# A nanobody against a pyridoxamine 5'-phosphate oxidase domain

This site poses a mixed chemical problem. Tryptophans and a proline offer nonpolar surface, a glycine-rich loop offers mostly backbone, and lysine and arginine side chains stand close by. A binder has to cover the greasy parts without stranding polar groups away from water.

The target is a bacterial pyridoxamine 5'-phosphate oxidase N-terminal domain-containing protein, and the binder is a nanobody. Nothing here is measured: both structures and binding outcomes are computed.

Target sequence: MIDEAVRAVLAQEGSAAFVTQGPGGPHLVATWQSYLRVLDDATLAFPAGGYRKTEENLRAGSPVQMILGAKEPRASGYRLSGRAELQADTPIHAELKQRFPWCRAAVVLHVTQVEKVLG

Starting nanobody: EVQLVESGGGVVQPGGSLRLSCAASGFTVSNSYLYWYRQAAGIERELIASIYDDGDTDYVDSVKGRFTISRDNSENTMYLQMNSLRAEDTGLYYCARTEFLSTYFPSPYDYWGQGTLVTVSS

Numbering runs sequentially along each chain and follows no antibody scheme. Each step is compared with the working design, the best one so far.

## The Pro101–Trp102 patch and its surroundings

Step 1 makes Tyr35→Gln in CDR1. The tyrosine lies against target Pro101 and Trp102 and hydrogen-bonds to the Trp102 backbone. Predicted binding falls far behind that of the working design. No reliable pose emerges, so there are no new contacts to read. Glutamine can hydrogen-bond, but it probably lacks the ring's reach and flat surface.

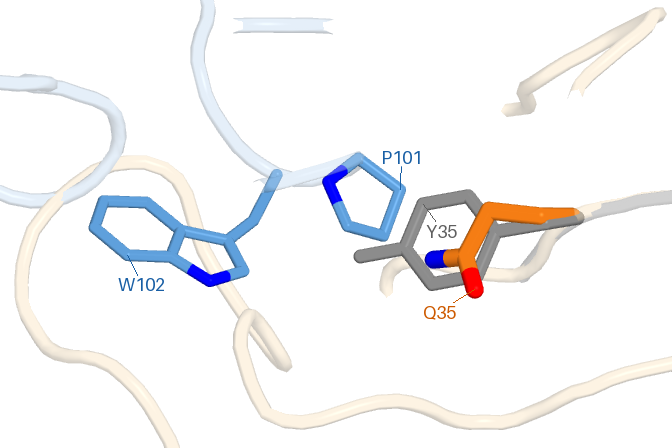
Tyr35→Gln laid onto the earlier pose, with the old side chain gray, the new one orange, and target Pro101 and Trp102 blue. Dashes in these pictures mark polar contacts in a single prediction; the text counts only contacts that most of the models share.

Step 2 combines Ser50→Thr in CDR2 with Ser102→Thr and Thr103→Leu in CDR3. Ser50 hydrogen-bonds to target Lys97, Ser102 grazes target Gly50, and Thr103 rests on target Gly50 and Arg52. There is reason to expect much weaker binding, and the nanobody cannot be placed with confidence. Leucine may suit that polar loop poorly, but the edits are not separated.

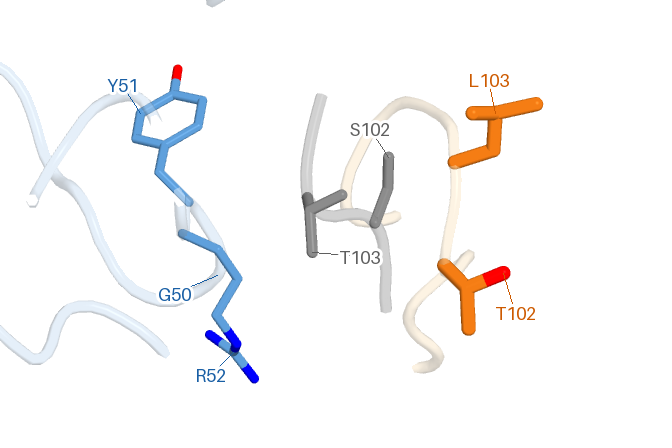
Thr103→Leu and Ser102→Thr laid onto the earlier pose, beside target Gly50, Tyr51 and Arg52.

Step 3 pairs Tyr35→Trp, on the target's Pro101–Trp102 patch, with Ser102→Asp, at the edge of target Gly50. Here modelled binding gets much worse, and the pose is uncertain. An indole cannot put a hydrogen-bonding group where the tyrosine hydroxyl sits, which may matter, though the new charge could also contribute.

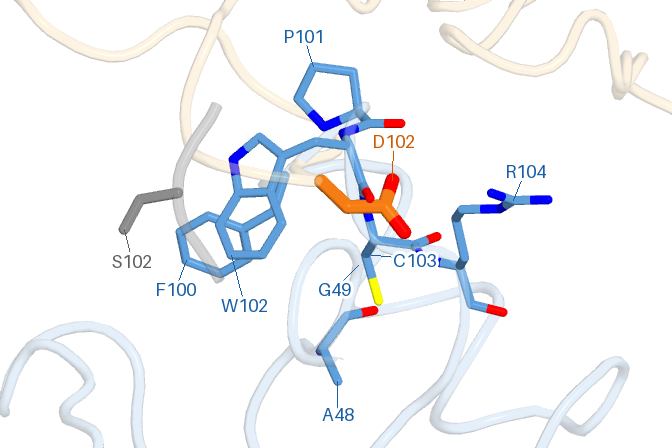
Ser102→Asp laid onto the earlier pose, with target Gly49, Trp102 and Arg104 among the residues drawn.

## The Ala30–Trp32 strand and neighbouring loops

Step 4 makes Asp54→Glu in CDR2 and Phe105→Ser in CDR3. Asp54 forms a salt bridge with target Arg104, while Phe105 nestles against target Ser15, Ala30, Thr31 and Trp32. The variant's computed binding trails the working design's badly, with no trustworthy pose. Glutamate keeps the charge whereas serine gives up a whole ring, so I suspect the serine, without being able to isolate it.

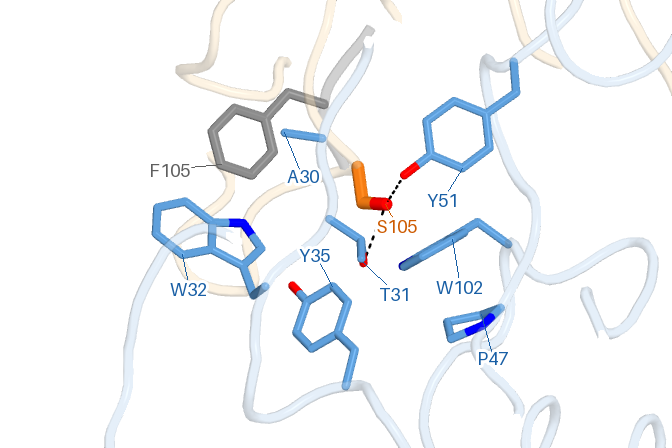
Phe105→Ser near target Ala30, Thr31 and Trp32.

Step 5 is Pro106→Ile alone. This CDR3 proline touches target Thr31, Tyr35 and Trp102, and its backbone hydrogen-bonds to target Trp32. We can expect the edit to weaken binding greatly. Isoleucine sits against target Gly50, Tyr51 and Trp102, without that hydrogen bond. Binder Tyr35 also loses its packing with target Trp102, and binder Thr103 its contact with target Gly50. Proline restricts the backbone, so it may hold CDR3 in a shape that other contacts depend on.

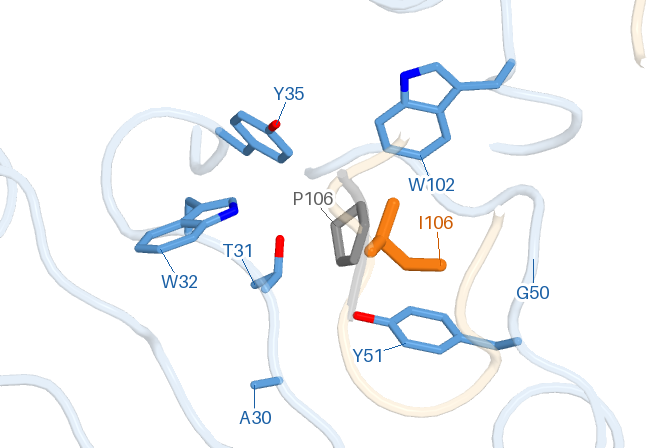
Pro106→Ile among target Trp32, Gly50, Tyr51 and Trp102.

Step 6 tries Tyr35→Leu, replacing the ring that covers target Pro101 and Trp102. Predicted binding gets far worse, and no dependable pose results. Hydrophobicity alone seems insufficient, since leucine offers neither an aromatic face nor a hydroxyl for the target backbone.

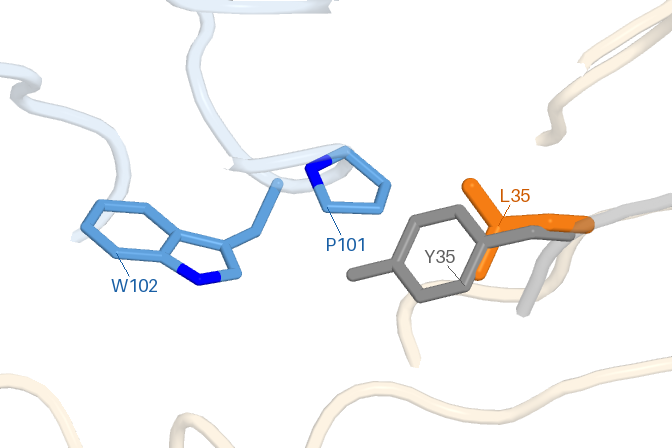
Tyr35→Leu beside target Pro101 and Trp102.

Step 7 makes Thr103→Trp and Tyr104→Trp. Thr103 meets target Gly50 and Arg52; Tyr104 leans on target His27 and pairs backbone to backbone with target Ala30. Modelled binding falls well short of the working design's, and the placement is unreliable. Adjacent indoles may be more than this stretch can accommodate, but either edit could be responsible.

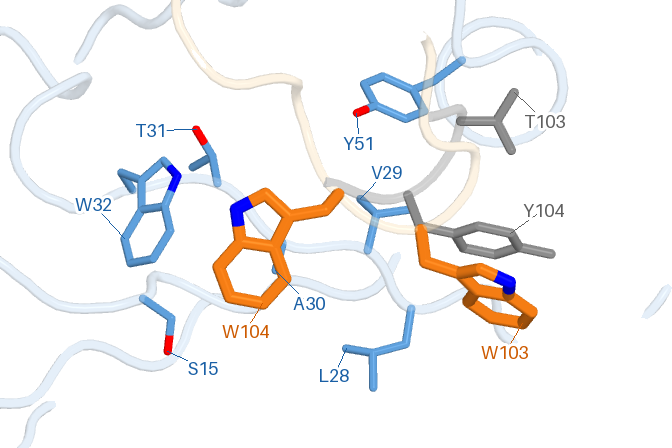
Tyr104→Trp and Thr103→Trp near the target's Leu28–Trp32 strand and Tyr51.

Step 8 brings together Tyr35→Gly, Tyr52→Pro and Asp53→Asn. Tyr35 covers the target's Pro101–Trp102 patch. In CDR2, Tyr52 hydrogen-bonds to target Lys97 and lies along target Arg104, and Asp53 forms a salt bridge with target Arg52. The expectation is much weaker binding, with no convincing pose. Two rings and a charge disappear, and glycine and proline can both disturb a strand, so there are several plausible causes. The starting sequence is still the working design.

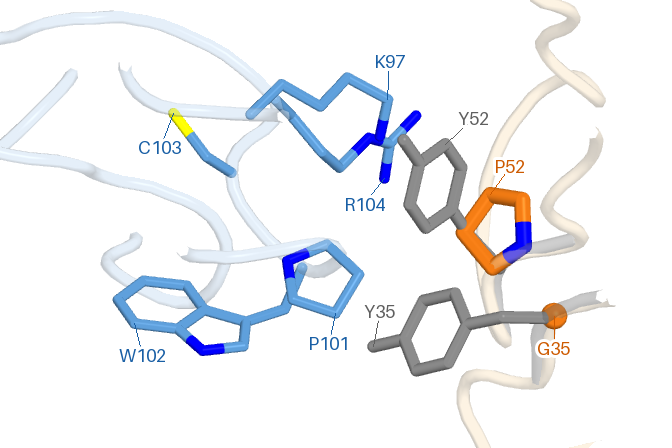
Tyr52→Pro and Tyr35→Gly laid onto the earlier pose, with target Lys97, Pro101, Trp102 and Arg104.

Step 9 makes Ser107→Asp, Pro108→Gly and Asp110→Ile in CDR3. The old residues only brush the target: Ser107 at its Tyr35 and Trp102, Pro108 at its Trp32 and Tyr35, and Asp110 at its Pro101. Predicted binding surpasses that of the working design, and all three edits are carried forward.

Asp107 now hydrogen-bonds to target Trp32 and Tyr35, Ile110 rests on target Pro101, and Gly108 skims target Trp102. Binder Thr98 and Phe100 also gain contact with that tryptophan, although some contacts go, including the hydrogen bond from binder Tyr33 to the target Gly49 backbone. A carboxylate suits indole and phenol donors, isoleucine suits a proline ring, and glycine may let the loop settle. The credit belongs to the set.

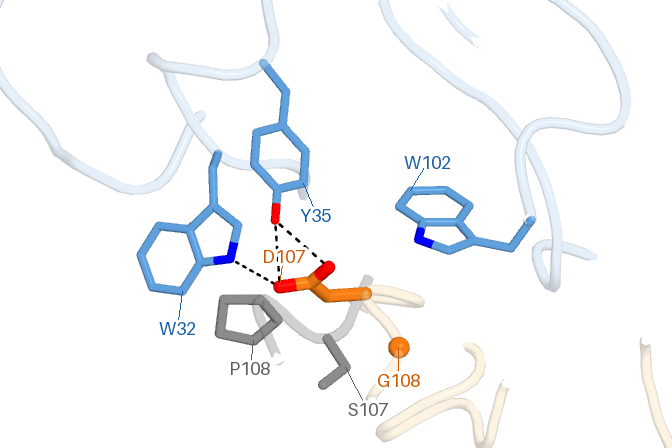
Ser107→Asp and Pro108→Gly with target Trp32, Tyr35 and Trp102.

Step 10 combines Tyr35→Trp with Phe105→Leu. Tyr35 now touches target Pro101 and bonds to the Trp102 backbone, while Phe105 still lies against target Ser15 and Ala30–Trp32. There is reason to expect far weaker binding, and the pose is unresolved. Both variants with tryptophan at binder position 35 fare badly, so this says little about the leucine itself.

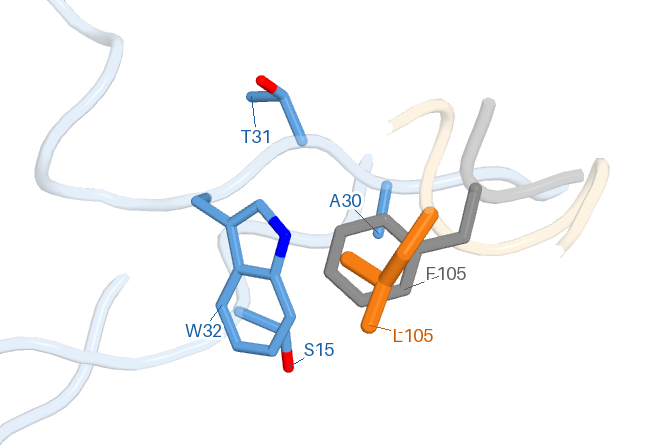
Phe105→Leu with target Ser15, Ala30, Thr31 and Trp32.

## The basic side chains and the Gly49–Arg52 loop

Step 11 makes Asp53→Glu and Asp58→Gln in CDR2. In the working design, Asp53 only just reaches target Arg104, and Asp58 lies against target Lys97, near the like charge of target Asp89. Computed binding stays about where it was, and neither edit is kept. Glu53 forms a salt bridge with target Arg104, and Gln58 hydrogen-bonds to that residue's backbone. Losses may offset these gains, among them the backbone hydrogen bond from framework Leu47 to target Gln98.

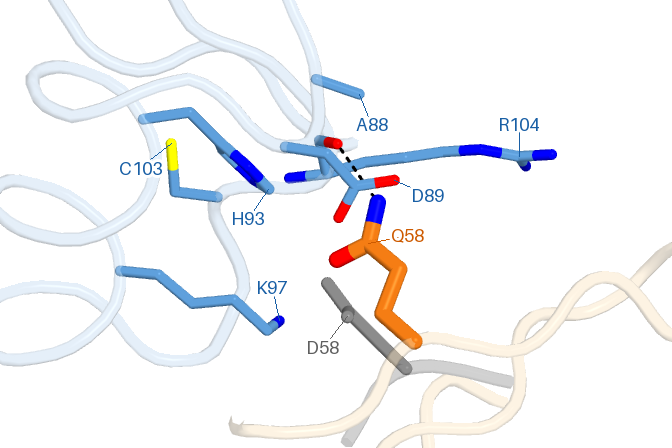
Asp58→Gln among target Asp89, Lys97 and Arg104.

Step 12 combines Tyr52→Pro, Tyr104→Asp and Phe105→Trp. Tyr52 engages target Lys97 and Arg104, Tyr104 meets target His27 and Ala30, and Phe105 covers target Ser15 and Ala30–Trp32. Predicted binding trails that of the working design.

Trp105 keeps the phenylalanine's partners, and Asp104 retains the backbone bond to target Ala30 while touching target Val29 in place of His27. Pro52 makes no lasting contact, and binder Tyr35 lets go of target Pro101 and Trp102. That pattern suggests trouble around the proline, though it is never tested alone.

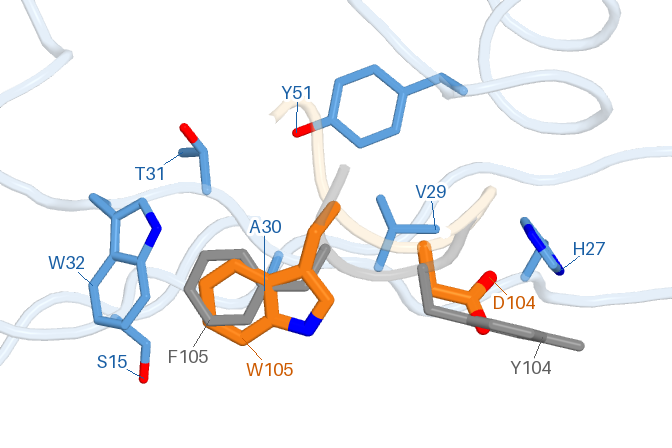
Phe105→Trp and Tyr104→Asp with target Ser15, His27 and Val29–Trp32.

Step 13 is Phe100→Leu in CDR3, where the ring contacts target Gly49, Gly50 and Trp102. We can expect stronger binding, and the edit joins the working design. Leucine keeps only the tryptophan contact, but binder Thr103 regains target Gly50 and binder Pro106 settles onto target Trp102. The smaller side chain probably lets its neighbours sit closer.

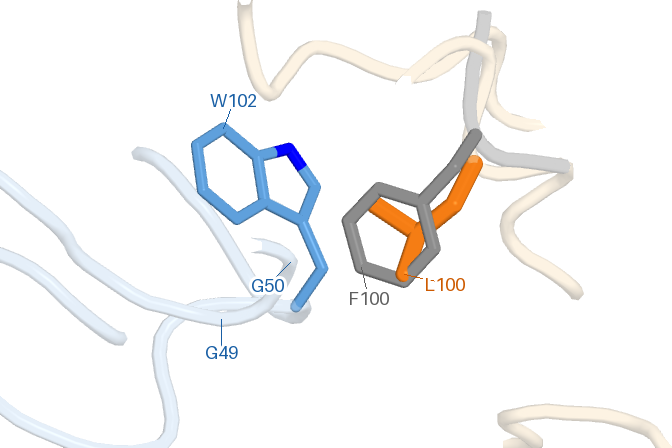
Phe100→Leu beside target Gly49, Gly50 and Trp102.

Step 14 pairs Ser30→Arg in CDR1 with Thr103→His. Ser30 has no persistent contact, and Thr103 rests on target Gly50 and Arg52. With this pair, modelled binding gets better, and both edits are kept. His103 hydrogen-bonds to the target Gly50 backbone while staying against Arg52, and Arg30 finds no regular partner. Histidine is the likelier contributor, since glycine leaves its backbone accessible, but an indirect effect of the arginine is not excluded.

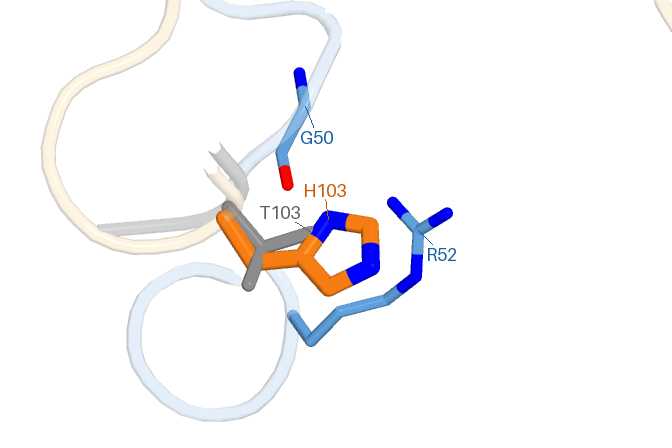
Thr103→His with target Gly50 and Arg52.

## Around Trp102, Lys97 and the rim

Step 15 makes Tyr35→Asp and Pro106→His. Tyr35 holds target Pro101 and the Trp102 backbone, and Pro106 now lies against target Gly50, Tyr51 and Trp102. Computed binding lags far behind the working design's, with no credible pose. A charge facing a nonpolar patch and a less constrained loop could each be costly, in keeping with the earlier single edits at these positions.

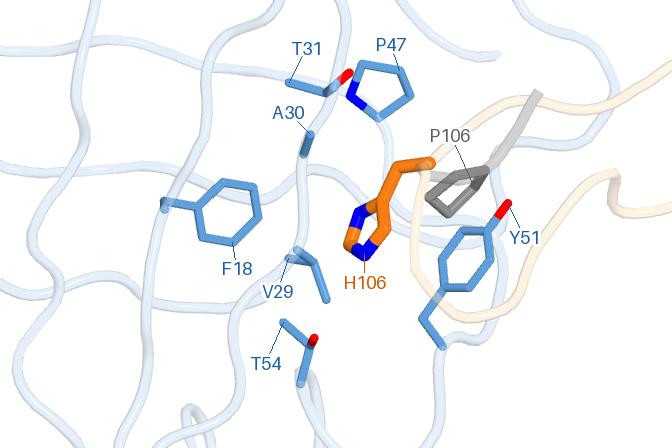
Pro106→His with target residues including Val29, Thr31, Pro47 and Tyr51.

Step 16 combines Tyr35→Glu, at the same target patch, with Asp58→Lys. Asp58 at this point forms a salt bridge with target Lys97, close to target Asp89. There is reason to expect weaker binding. Both new residues find salt bridges, Glu35 with target Lys97 and Lys58 with target Asp89. However, the tyrosine's contacts are gone, and binder Tyr33 loses target Gly49 and Trp102. Ion pairs pay a price for shedding water, and these apparently do not replace what is lost.

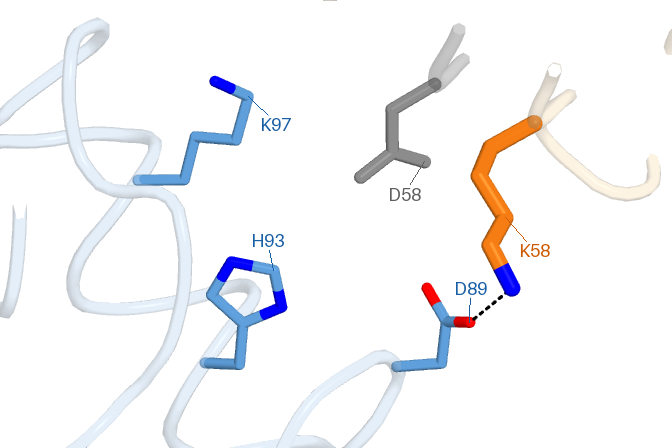
Asp58→Lys with target Asp89, His93 and Lys97.

Step 17 is Tyr109→Glu, at a CDR3 position with no consistent target contact. Predicted binding is essentially unchanged, and the edit is not kept. Glutamate finds no partner either, which probably explains the indifference.

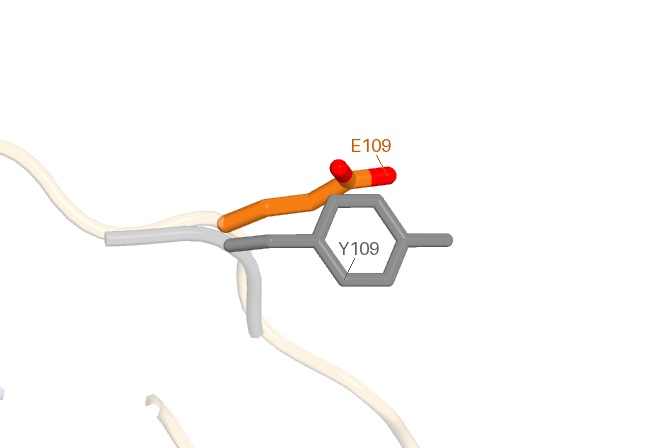
Tyr109→Glu, with no target residue near enough to draw.

Step 18 tries Ser50→Thr alone, with the serine now only glancing off target Lys97. Modelled binding resembles that of the working design, so serine stays. Threonine hydrogen-bonds to the lysine and lies against it, yet these contacts bring no clear benefit. This hints that the CDR3 edits account for the drop in step 2, although the surrounding sequence differs.

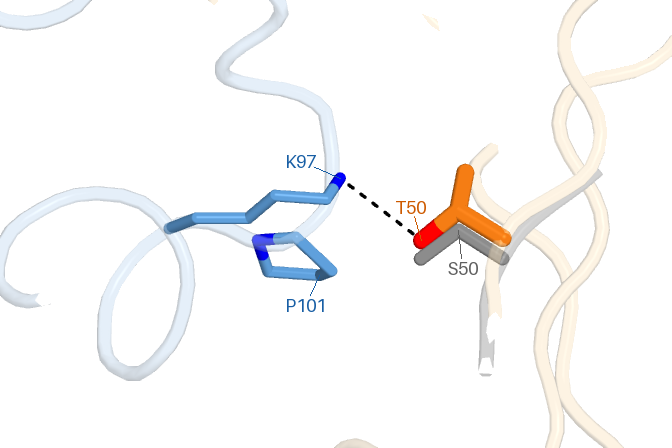
Ser50→Thr near target Lys97 and Pro101.

## The whole interface

The best design is the one from step 14, carrying Ser30→Arg, Phe100→Leu, Thr103→His, Ser107→Asp, Pro108→Gly and Asp110→Ile. It is predicted to bind far better than the start, and its interface is modelled with confidence.

Final nanobody: EVQLVESGGGVVQPGGSLRLSCAASGFTVRNSYLYWYRQAAGIERELIASIYDDGDTDYVDSVKGRFTISRDNSENTMYLQMNSLRAEDTGLYYCARTELLSHYFPDGYIYWGQGTLVTVSS

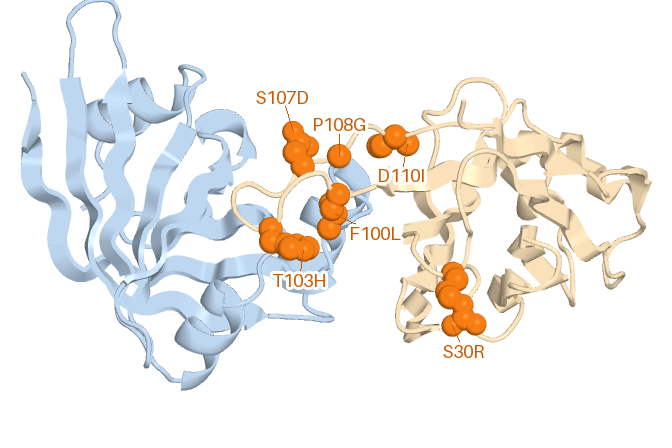
The final complex, with the target pale blue, the binder pale orange, and side chains that differ from the start as orange spheres.

The predictions favor a binder that surrounds target Pro101 and Trp102 with largely nonpolar contacts, here from Tyr33, Tyr35, Leu47, Thr98, Leu100, Pro106 and Ile110. Single edits give the clearest support for tyrosine at 35, proline at 106, and leucine over phenylalanine at 100.

Evidence elsewhere comes from grouped edits and contacts, and is less direct. It favors keeping binder Tyr104 and Phe105 along the target strand, with an acceptor such as Asp107 facing target Trp32 and Tyr35, and a hydrogen-bonding residue such as His103 at the target Gly50 backbone. In CDR2, Tyr52, Asp54, Asp56 and Asp58 complement target Lys97 and Arg104.

Above all, the predictions advise against replacing binder Tyr35 or Pro106, since every variant that does so falls behind. They also give no reason to trade well-seated rings for extra salt bridges.